Student: The target is a LytTR family DNA-binding domain-containing protein from Bacillales, possibly just one domain of it: MTVKTEDKTLFINPEDIDYIEGAEGKVNIHFNNESFKADYTLNELEEKLKVYGFYRCHRSYIINLQKVTEMITWSKNSYSIKIDGLENTFVPLSRNRVKEIQGYFNSHTVQFTEN

The starting binder is a nanobody: QVQLQESGGGLVQAGSSLRLACAATGSNFNIVTMGWYRQAPGKQRGMVAIIFGIGEIIYADSVKGRFTISRDNAKNTVYLQMNSLKPEDTATYYCHARVATSGPGVIRISGYWGQGTQVTVSS

This is the structural model for those sequences.
Amino acid sequence: MTVKTEDKTLFINPEDIDYIEGAEGKVNIHFNNESFKADYTLNELEEKLKVYGFYRCHRSYIINLQKVTEMITWSKNSYSIKIDGLENTFVPLSRNRVKEIQGYFNSHTVQFTEN
Amino acid sequence: QVQLQESGGGLVQAGSSLRLACAATGSNFNIVTMGWYRQAPGKQRGMVAIIFGIGEIIYADSVKGRFTISRDNAKNTVYLQMNSLKPEDTATYYCHARVATSGPGVIRISGYWGQGTQVTVSS
């Protein structure tokens, strides 16, 4: 996958991306415990990465579903997503997204009958 | 725990087709995704195709249009139909399942791997 920054075009394997964070008009792509500023909006990256299993879990965050290890409920309106290898990072999950993301984590659509 | 058993690998000529199967067995498991990864000697394991519980499917760019993943829920089995095979598709193909477990206020997701099946494509 090709990503444009201020000065150059980078080739990034989507499998290496952990999550994407937007703040104050800046968008940062996080991978390999590092980050860099990308010249895209979150809406643009959401569309580009949709086919690679990325999910807009919050207005300011996009996560790599293949790297999710936990969904944590703190309260009725407070949820977090944990990403593999990122012990100190809690990515917020919007309440209005909970039902949709549970479809990715729920086997109701996988018809395993019993043991 | 979940156990995964791949089958269907082999040696074929370029342009041929193969169909891989992966059967999931075990007790008390909630599989949320199943998929295929591959690893050639000296390379890192890479994603080939993944199917989510909601039916959404993802393919690696290098196999899109040639490979098709499908699932038989009654048999707890995922298939990979590989058409128009190329020498660069040569690899050990691994089945991968991600399994959700629920606890108080948390859903944890763990990955399980099969032992792999070899696919070799000669020119």
């Amino acid at each position: 996958m090709t990503v444009k920054t201020e000065d150059k075009t980078l080739f990034i394997n989507p499998e290496d991306i952990d999550y994407i964070e937007g703040a104050e008009g800046k968008v940062n792509i996080h991978f390999n415990n590092e980050s860099f500023k990308a010249d895209y909006t979150l809406n643009e990256l959401e569309e580009k990465l949709k086919v690679y299993g990325f999910y807009r879990c919050h207005r300011s965050y996009i996560i790599n579903l293949q790297k999710v290890t936990e969904m944590i409920t703190w309260s009725k309106n407070s949820y977090s997503i944990k990403i593999d290898g990122l012990e100190n990072t809690f990515v917020p999950l919007s309440r209005n997204r909970v039902k949709e993301i549970q479809g990715y984590f729920n086997s109701h659509t996988v018809q395993f009958t019993e043991n | 725990q979940v156990q995964l058993q791949e089958s269907g690998g082999g040696l074929v000529q370029a342009g041929s087709s193969l169909r891989l199967a992966c059967a999931a067995t075990g007790s008390n498991f909630n599989i949320v995704t199943m998929g295929w990864y591959r690893q050639a000697p000296g390379k890192q394991r890479g994603m080939v195709a993944i199917i989510f519980g909601i039916g959404e499917i993802i393919y690696a760019d290098s196999v899109k249009g040639r490979f098709t993943i499908s699932r038989d829920n009654a048999k707890n089995t995922v298939y990979l139909q590989m058409n128009s095979l190329k020498p660069e598709d040569t690899a050990t193909y691994y089945c991968h399942a991600r399994v959700a477990t629920s606890g108080p206020g948390v859903i944890r997701i763990s990955g399980y791997w099969g032992q792999g099946t070899q696919v070799t494509v000669s020119s």

Where do they meet?

Tutor: Numbering runs sequentially along each chain, with no antibody scheme. The site includes the target's T69 to T73 strand, the helix bearing Y104 and F105, and loops around Y52, Q66 and N106. The binder's CDR3 pairs with the strand through backbone hydrogen bonds, CDR2 lies against target Y52, Q66 and Y104, and CDR1 reaches target F105 and the tail beyond it. All structures and outcomes here are predictions from a model, with no experiment behind them. Each trial is compared with the reference, the best design so far.

Student: What does S27D/N30Y/I58V/G105N do in trial 1?

Tutor: Predicted binding is greatly reduced, and no reliable complex emerges. In the starting design, binder S27 touches target N115, N30 hydrogen-bonds to the backbone of target S107, I58 rests on target Y52 and G53, and G105 pairs with target T73. With all three CDRs altered together, no single replacement can be blamed.

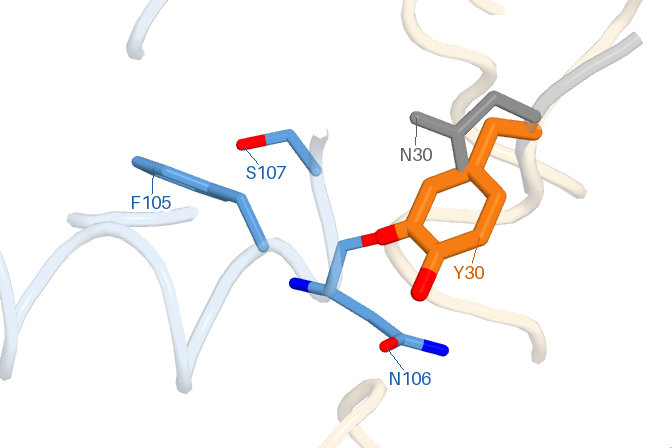
Binder N30Y near target F105, N106 and S107, with the old side chain gray, the new one orange and the target blue. Here and below, any dashes link polar atoms that lie close in one sampled model; a bond that most other predictions lack is treated as absent in the text.

Student: Trial 2 is V106Q, in CDR3. How does it fare?

Tutor: It is computed to be strongly unfavorable, leaving the pose uncertain. Binder V106 lies against target E70, between residues that pair with the target strand. Valine's branched side chain favors an extended backbone, so the flexible, polar glutamine may weaken both the packing and the pairing.

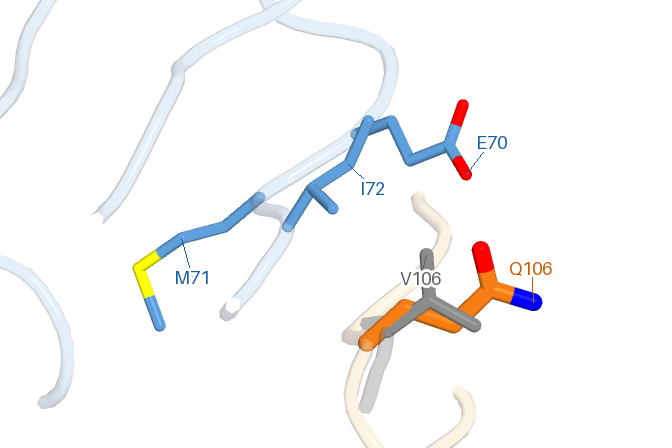
Binder V106Q beside target E70, M71 and I72.

Student: And N30Y/V32Y/F52L/I109H in trial 3?

Tutor: Predicted binding is sharply reduced, with no dependable pose. Besides N30, this alters a hydrophobic cluster: binder V32 and I109 touch target F105, and binder F52 meets target L65 and Y104. Added bulk, a lost ring or a polar histidine could each disturb it, but their effects cannot be separated.

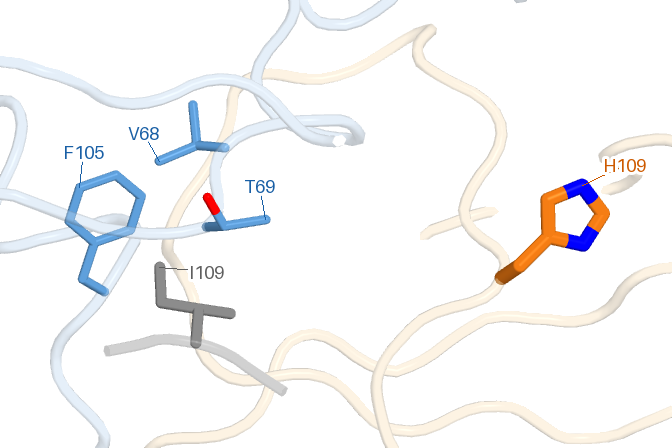
Binder I109H overlaid on the reference pose, with target V68, T69 and F105.

Student: What about N30D, in CDR1, for trial 4?

Tutor: Predicted binding is essentially unchanged, so the reference stays. The asparagine's hydrogen bond to the backbone of target S107 disappears, and aspartate only grazes target S107 and H108. That bond apparently contributes little in this pose.

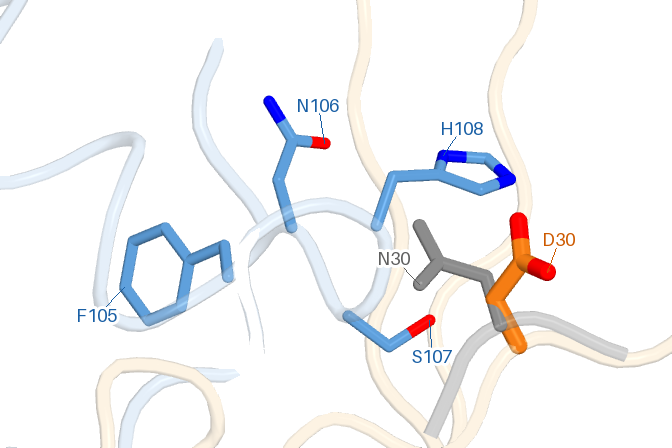
Binder N30D among target F105, N106, S107 and H108.

Student: Trial 5 makes G26L, also in CDR1. What happens?

Tutor: Predicted binding is improved, and this becomes the reference. Neither glycine nor leucine has a lasting target contact here, but the pose shifts. Binder T33 gains a hydrogen bond to the backbone of target Y104, binder Y37 to target Q66, and the binder I54 backbone to that of target G103. Binder N30 loses its bond to target S107, and R98 its packing against target Q66. Leucine may act indirectly by restricting the loop's shape.

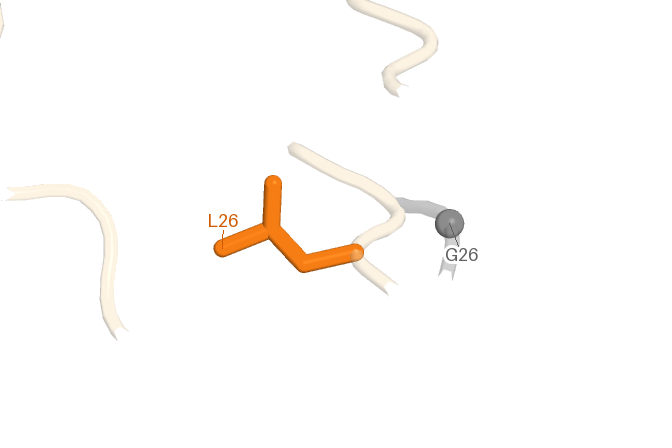
Binder G26L, with no target residue close enough to be drawn.

Student: How does G105K, in CDR3, compare in trial 6?

Tutor: It is computed to be unfavorable. In the reference, the backbone of binder G105 bonds to target T73, T113 and N115, whereas lysine keeps only T73. Binder G103 also loses target T113, and binder I107 loses target Q111 and F112. Glycine probably leaves room for the target's tail to settle against the loop.

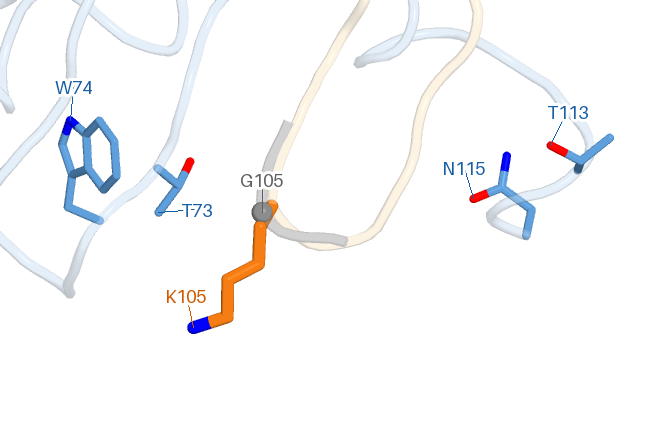
Binder G105K with target T73, W74, T113 and N115.

Student: What comes of F29L/Y59F/G105A/I107R in trial 7?

Tutor: Predicted binding is much reduced, and the binder has no well-defined placement. Binder F29 and Y59 have little or no target contact in the reference, which makes the CDR3 replacements likelier causes, though unproven. Alanine fills space beside G105's backbone bonds, and arginine brings charge to where I107 nestles among target M71, V110, Q111 and F112.

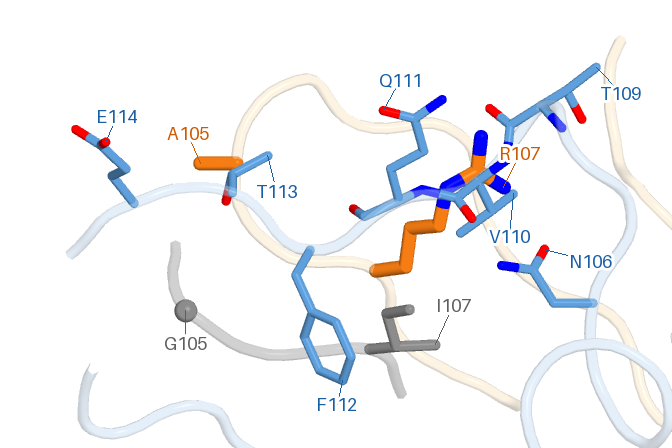
Binder I107R/G105A overlaid on the reference pose, near target N106 and T109 to E114.

Student: Trial 8 tries T33W/I58V/R98T/V106N. What is the result?

Tutor: The set is computed to be highly unfavorable, without a trustworthy pose. Binder R98 hydrogen-bonds to the backbone of target L65, Q66 and V68, a reach threonine probably lacks. Tryptophan replaces the small T33 that bonds to target Y104, valine shortens I58, and asparagine puts a polar group at binder 106, as glutamine did. Any of these could contribute.

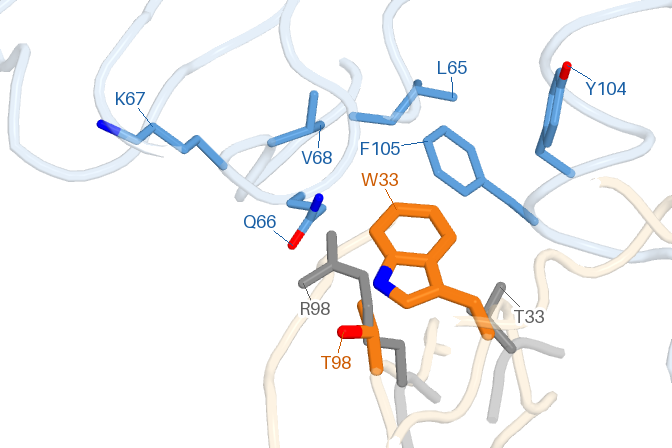
Binder T33W/R98T with target L65, Q66, K67, V68, Y104 and F105.

Student: And trial 9, T33Q/G53S/Y59W/R108E?

Tutor: Predicted binding is heavily reduced, and no convincing complex forms. Binder R108 makes a salt bridge with target E70, so glutamate would bring like charges together. That is a plausible cause, but binder T33 is replaced too, as are G53 and Y59, which only brush the target.

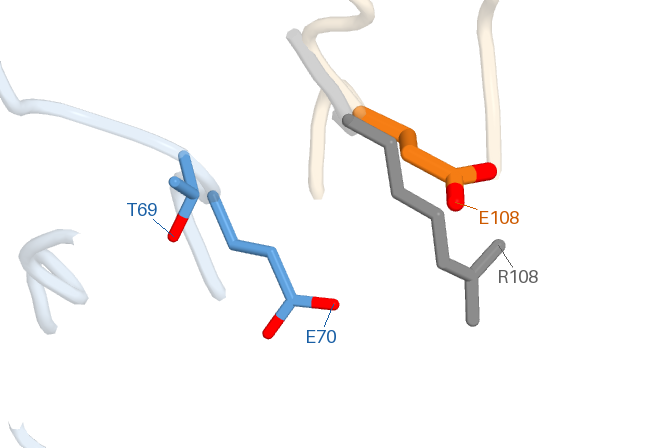
Binder R108E overlaid on the reference pose, beside target T69 and E70.

Student: What does G53N, in CDR2, do in trial 10?

Tutor: It is computed to be favorable and joins G26L in the reference. Glycine only skims target G103 and Y104, while asparagine reaches target N106. The pose shifts, and binder N30 and the backbone of I31 gain hydrogen bonds to that same target residue. Binder V32 loses contact with it, and the T33 and Y37 bonds from trial 5 go. Amides can both donate and accept hydrogen bonds, so a polar cluster around target N106 may outweigh those losses.

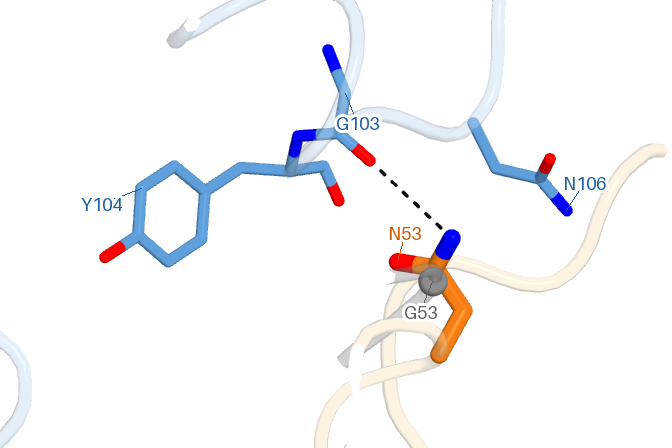
Binder G53N with target G103, Y104 and N106.

Student: How about V106I in trial 11?

Tutor: Predicted binding is about the same, and the replacement is not kept. Isoleucine retains valine's contact with target E70 and also reaches target I72, without clear benefit. Set beside glutamine, this suggests that a branched hydrophobic side chain matters more than its exact length.

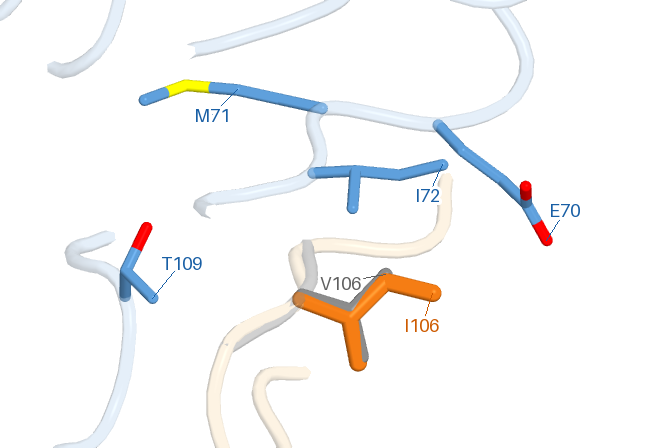
Binder V106I near target E70, M71, I72 and T109.

Student: Trial 12 is I54L, in CDR2. What follows?

Tutor: Predicted binding is reduced. Binder I54 leans on target Y104, while leucine touches target G103 instead. The side chains are the same size but branch differently, and the move seems to trade an aromatic surface for a residue with little to pack against.

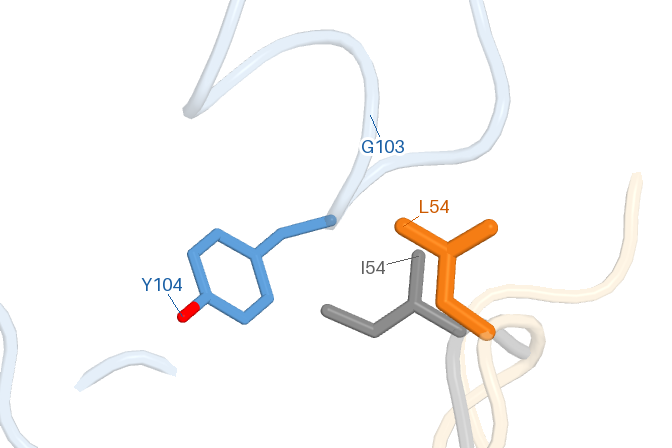
Binder I54L beside target G103 and Y104.

Student: What about V32Y/I54L/G103N/I109G in trial 13?

Tutor: This is computed to be very unfavorable, with the pose left unresolved. I54L is already unfavorable alone. In addition, tyrosine may crowd target F105 at binder 32, glycine removes I109's packing against target T69 and F105, and asparagine may strain binder G103's backbone pairing with target V110. Their separate shares are unknown.

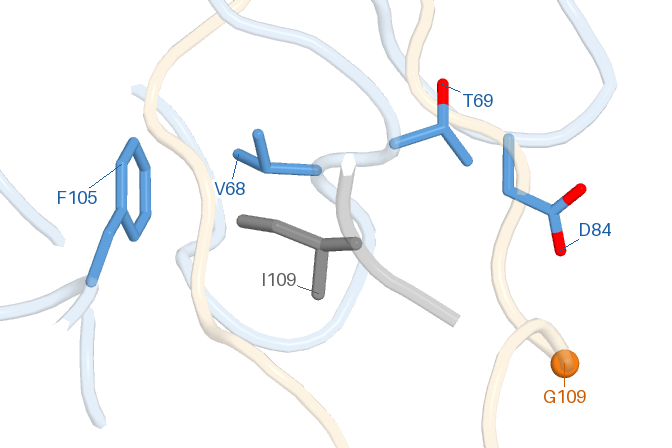
Binder I109G overlaid on the reference pose, with target V68, T69, D84 and F105.

Student: How does I54T fare in trial 14?

Tutor: Here predicted binding is reduced. Threonine gives up the contact with target Y104 and only grazes target G103. The pose moves, and binder N30, I31 and N53 lose contacts with target N106. Threonine branches like isoleucine but is smaller and polar, so together with leucine it suggests that this position needs both shape and hydrophobic bulk.

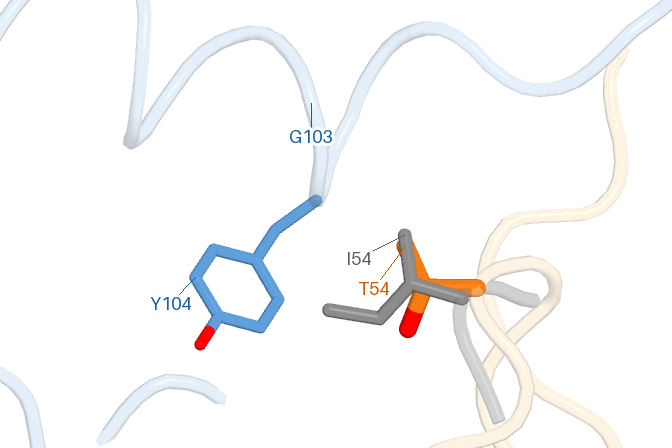
Binder I54T beside target G103 and Y104.

Student: And V32F, in CDR1, for trial 15?

Tutor: It is computed to be strongly unfavorable, and no reliable pose remains. Binder V32 sits against target F105, apparently in a space too tight for a ring. That would also fit the outcomes of both sets containing V32Y.

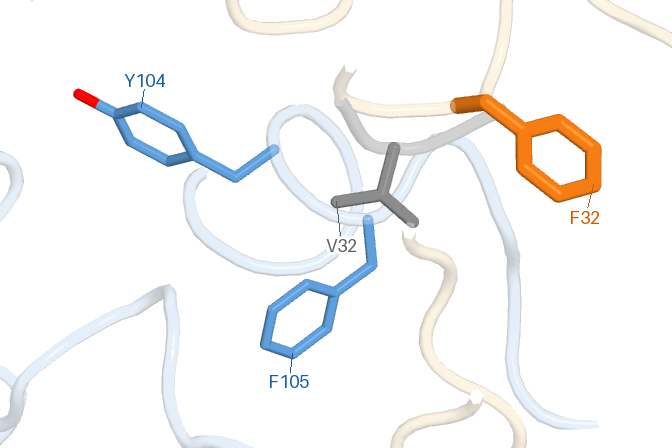
Binder V32F overlaid on the reference pose, near target Y104 and F105.

Student: Trial 16 makes E56M, in CDR2. What is the effect?

Tutor: Predicted binding is effectively unchanged, so glutamate stays. Binder E56 both touches target Y104 and hydrogen-bonds to it. Methionine keeps only the packing, and binder I50 loses its contact with target Q66. The bond may be dispensable as long as a long side chain covers the tyrosine.

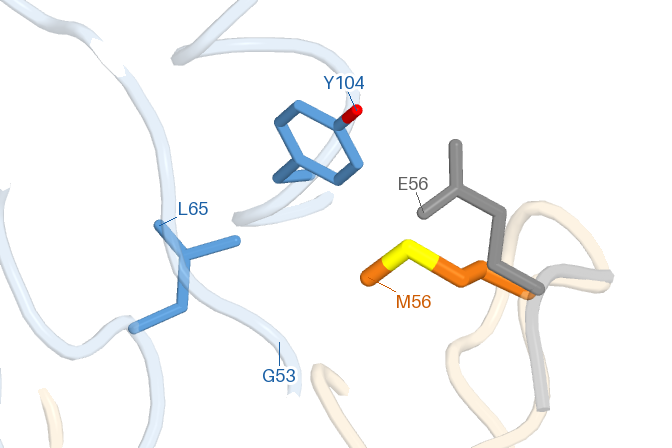
Binder E56M with target G53, L65 and Y104.

Student: What does I50L, also in CDR2, do in trial 17?

Tutor: It leaves predicted binding much as it was, and the reference holds. Leucine rests against target Q66 as isoleucine does, and binder I54 gains a contact with target G103. Branching seems to matter less here than at binder 54.

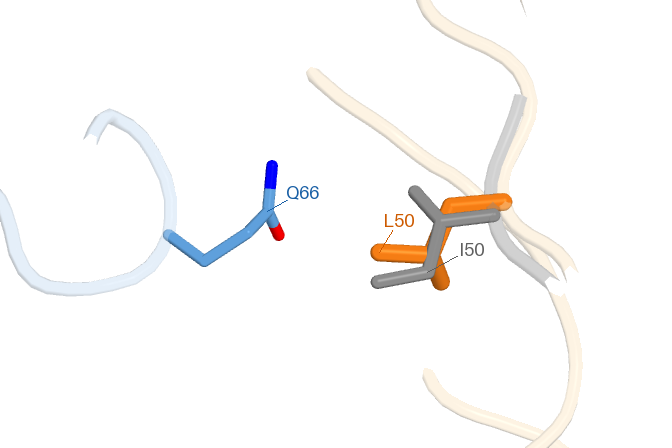
Binder I50L beside target Q66.

Student: Trial 18 tries I50T/I58V/Y59M/V106I. How does it compare?

Tutor: Predicted binding is improved, and the whole set enters the reference. Binder T50 keeps the contact with target Q66 and adds a hydrogen bond, its hydroxyl suiting that amide. V58 stays on target Y52 but loses target G53, residue 59 has no steady contact before or after, and I106 again reaches target I72. The new bond is a plausible explanation, and V106I alone was neutral, but no variant isolates the gain. I58V, present in trials 1 and 8, can evidently be accommodated.

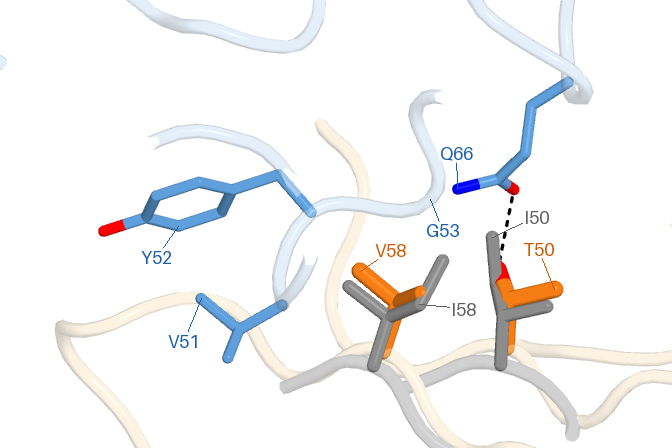
Binder I58V/I50T with target V51, Y52, G53 and Q66.

Student: And I107A, in CDR3, for trial 19?

Tutor: The replacement is computed to be unfavorable. Alanine keeps the backbone pairing with target M71 but loses isoleucine's packing against target M71, F105, S107, H108 and T109. Strand pairing apparently needs the support of a side chain that fills this pocket.

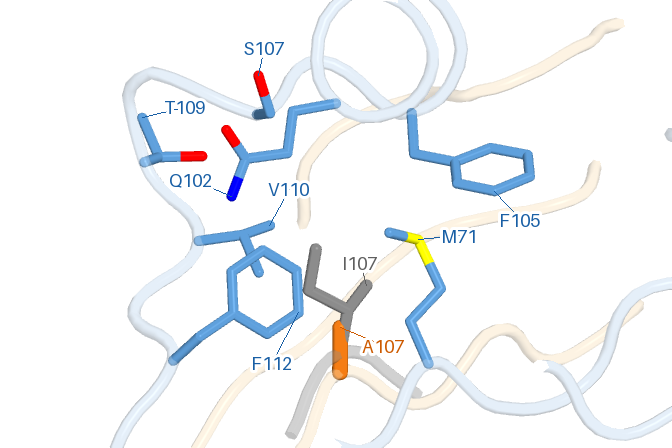
Binder I107A among target M71, Q102, F105, S107, T109, V110 and F112.

Student: Which design is best overall?

Tutor: The one from trial 18, carrying G26L/I50T/G53N/I58V/Y59M/V106I. Its predicted binding is greatly improved over the start, and its interface is modelled with confidence.

Its sequence is: QVQLQESGGGLVQAGSSLRLACAATLSNFNIVTMGWYRQAPGKQRGMVATIFNIGEIVMADSVKGRFTISRDNAKNTVYLQMNSLKPEDTATYYCHARVATSGPGIIRISGYWGQGTQVTVSS

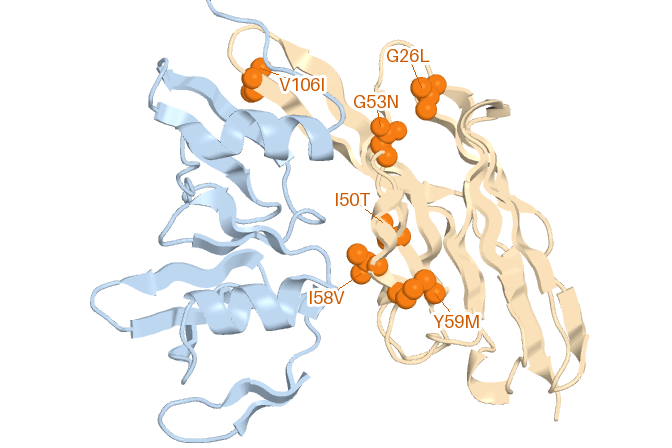
The whole final complex, with the target pale blue, the binder pale orange and side chains that differ from the start as orange spheres.

Student: So what does this target want from a binder?

Tutor: The predictions favor a CDR3 that pairs with target T69, M71 and T73, with glycine at binder 105, valine or isoleucine at 106, and isoleucine filling the pocket at 107. Binder I109 against target F105, R108 against target E70, and R98 on the target backbone around Q66 persist throughout, though none is replaced alone.

Around target Y104 and F105, they favor closely fitted hydrophobic side chains, especially binder V32 and I54, with F52 alongside. Polar partners suit the target's amides: binder N53 for target N106 and, less certainly, binder T50 for target Q66. Leucine at binder 26 is computed to help without steady target contact, and binder 56 accepts glutamate or methionine.

The predictions argue against a ring at binder 32, leucine or threonine at 54, a long side chain at 105, a polar one at 106 and a small one at 107.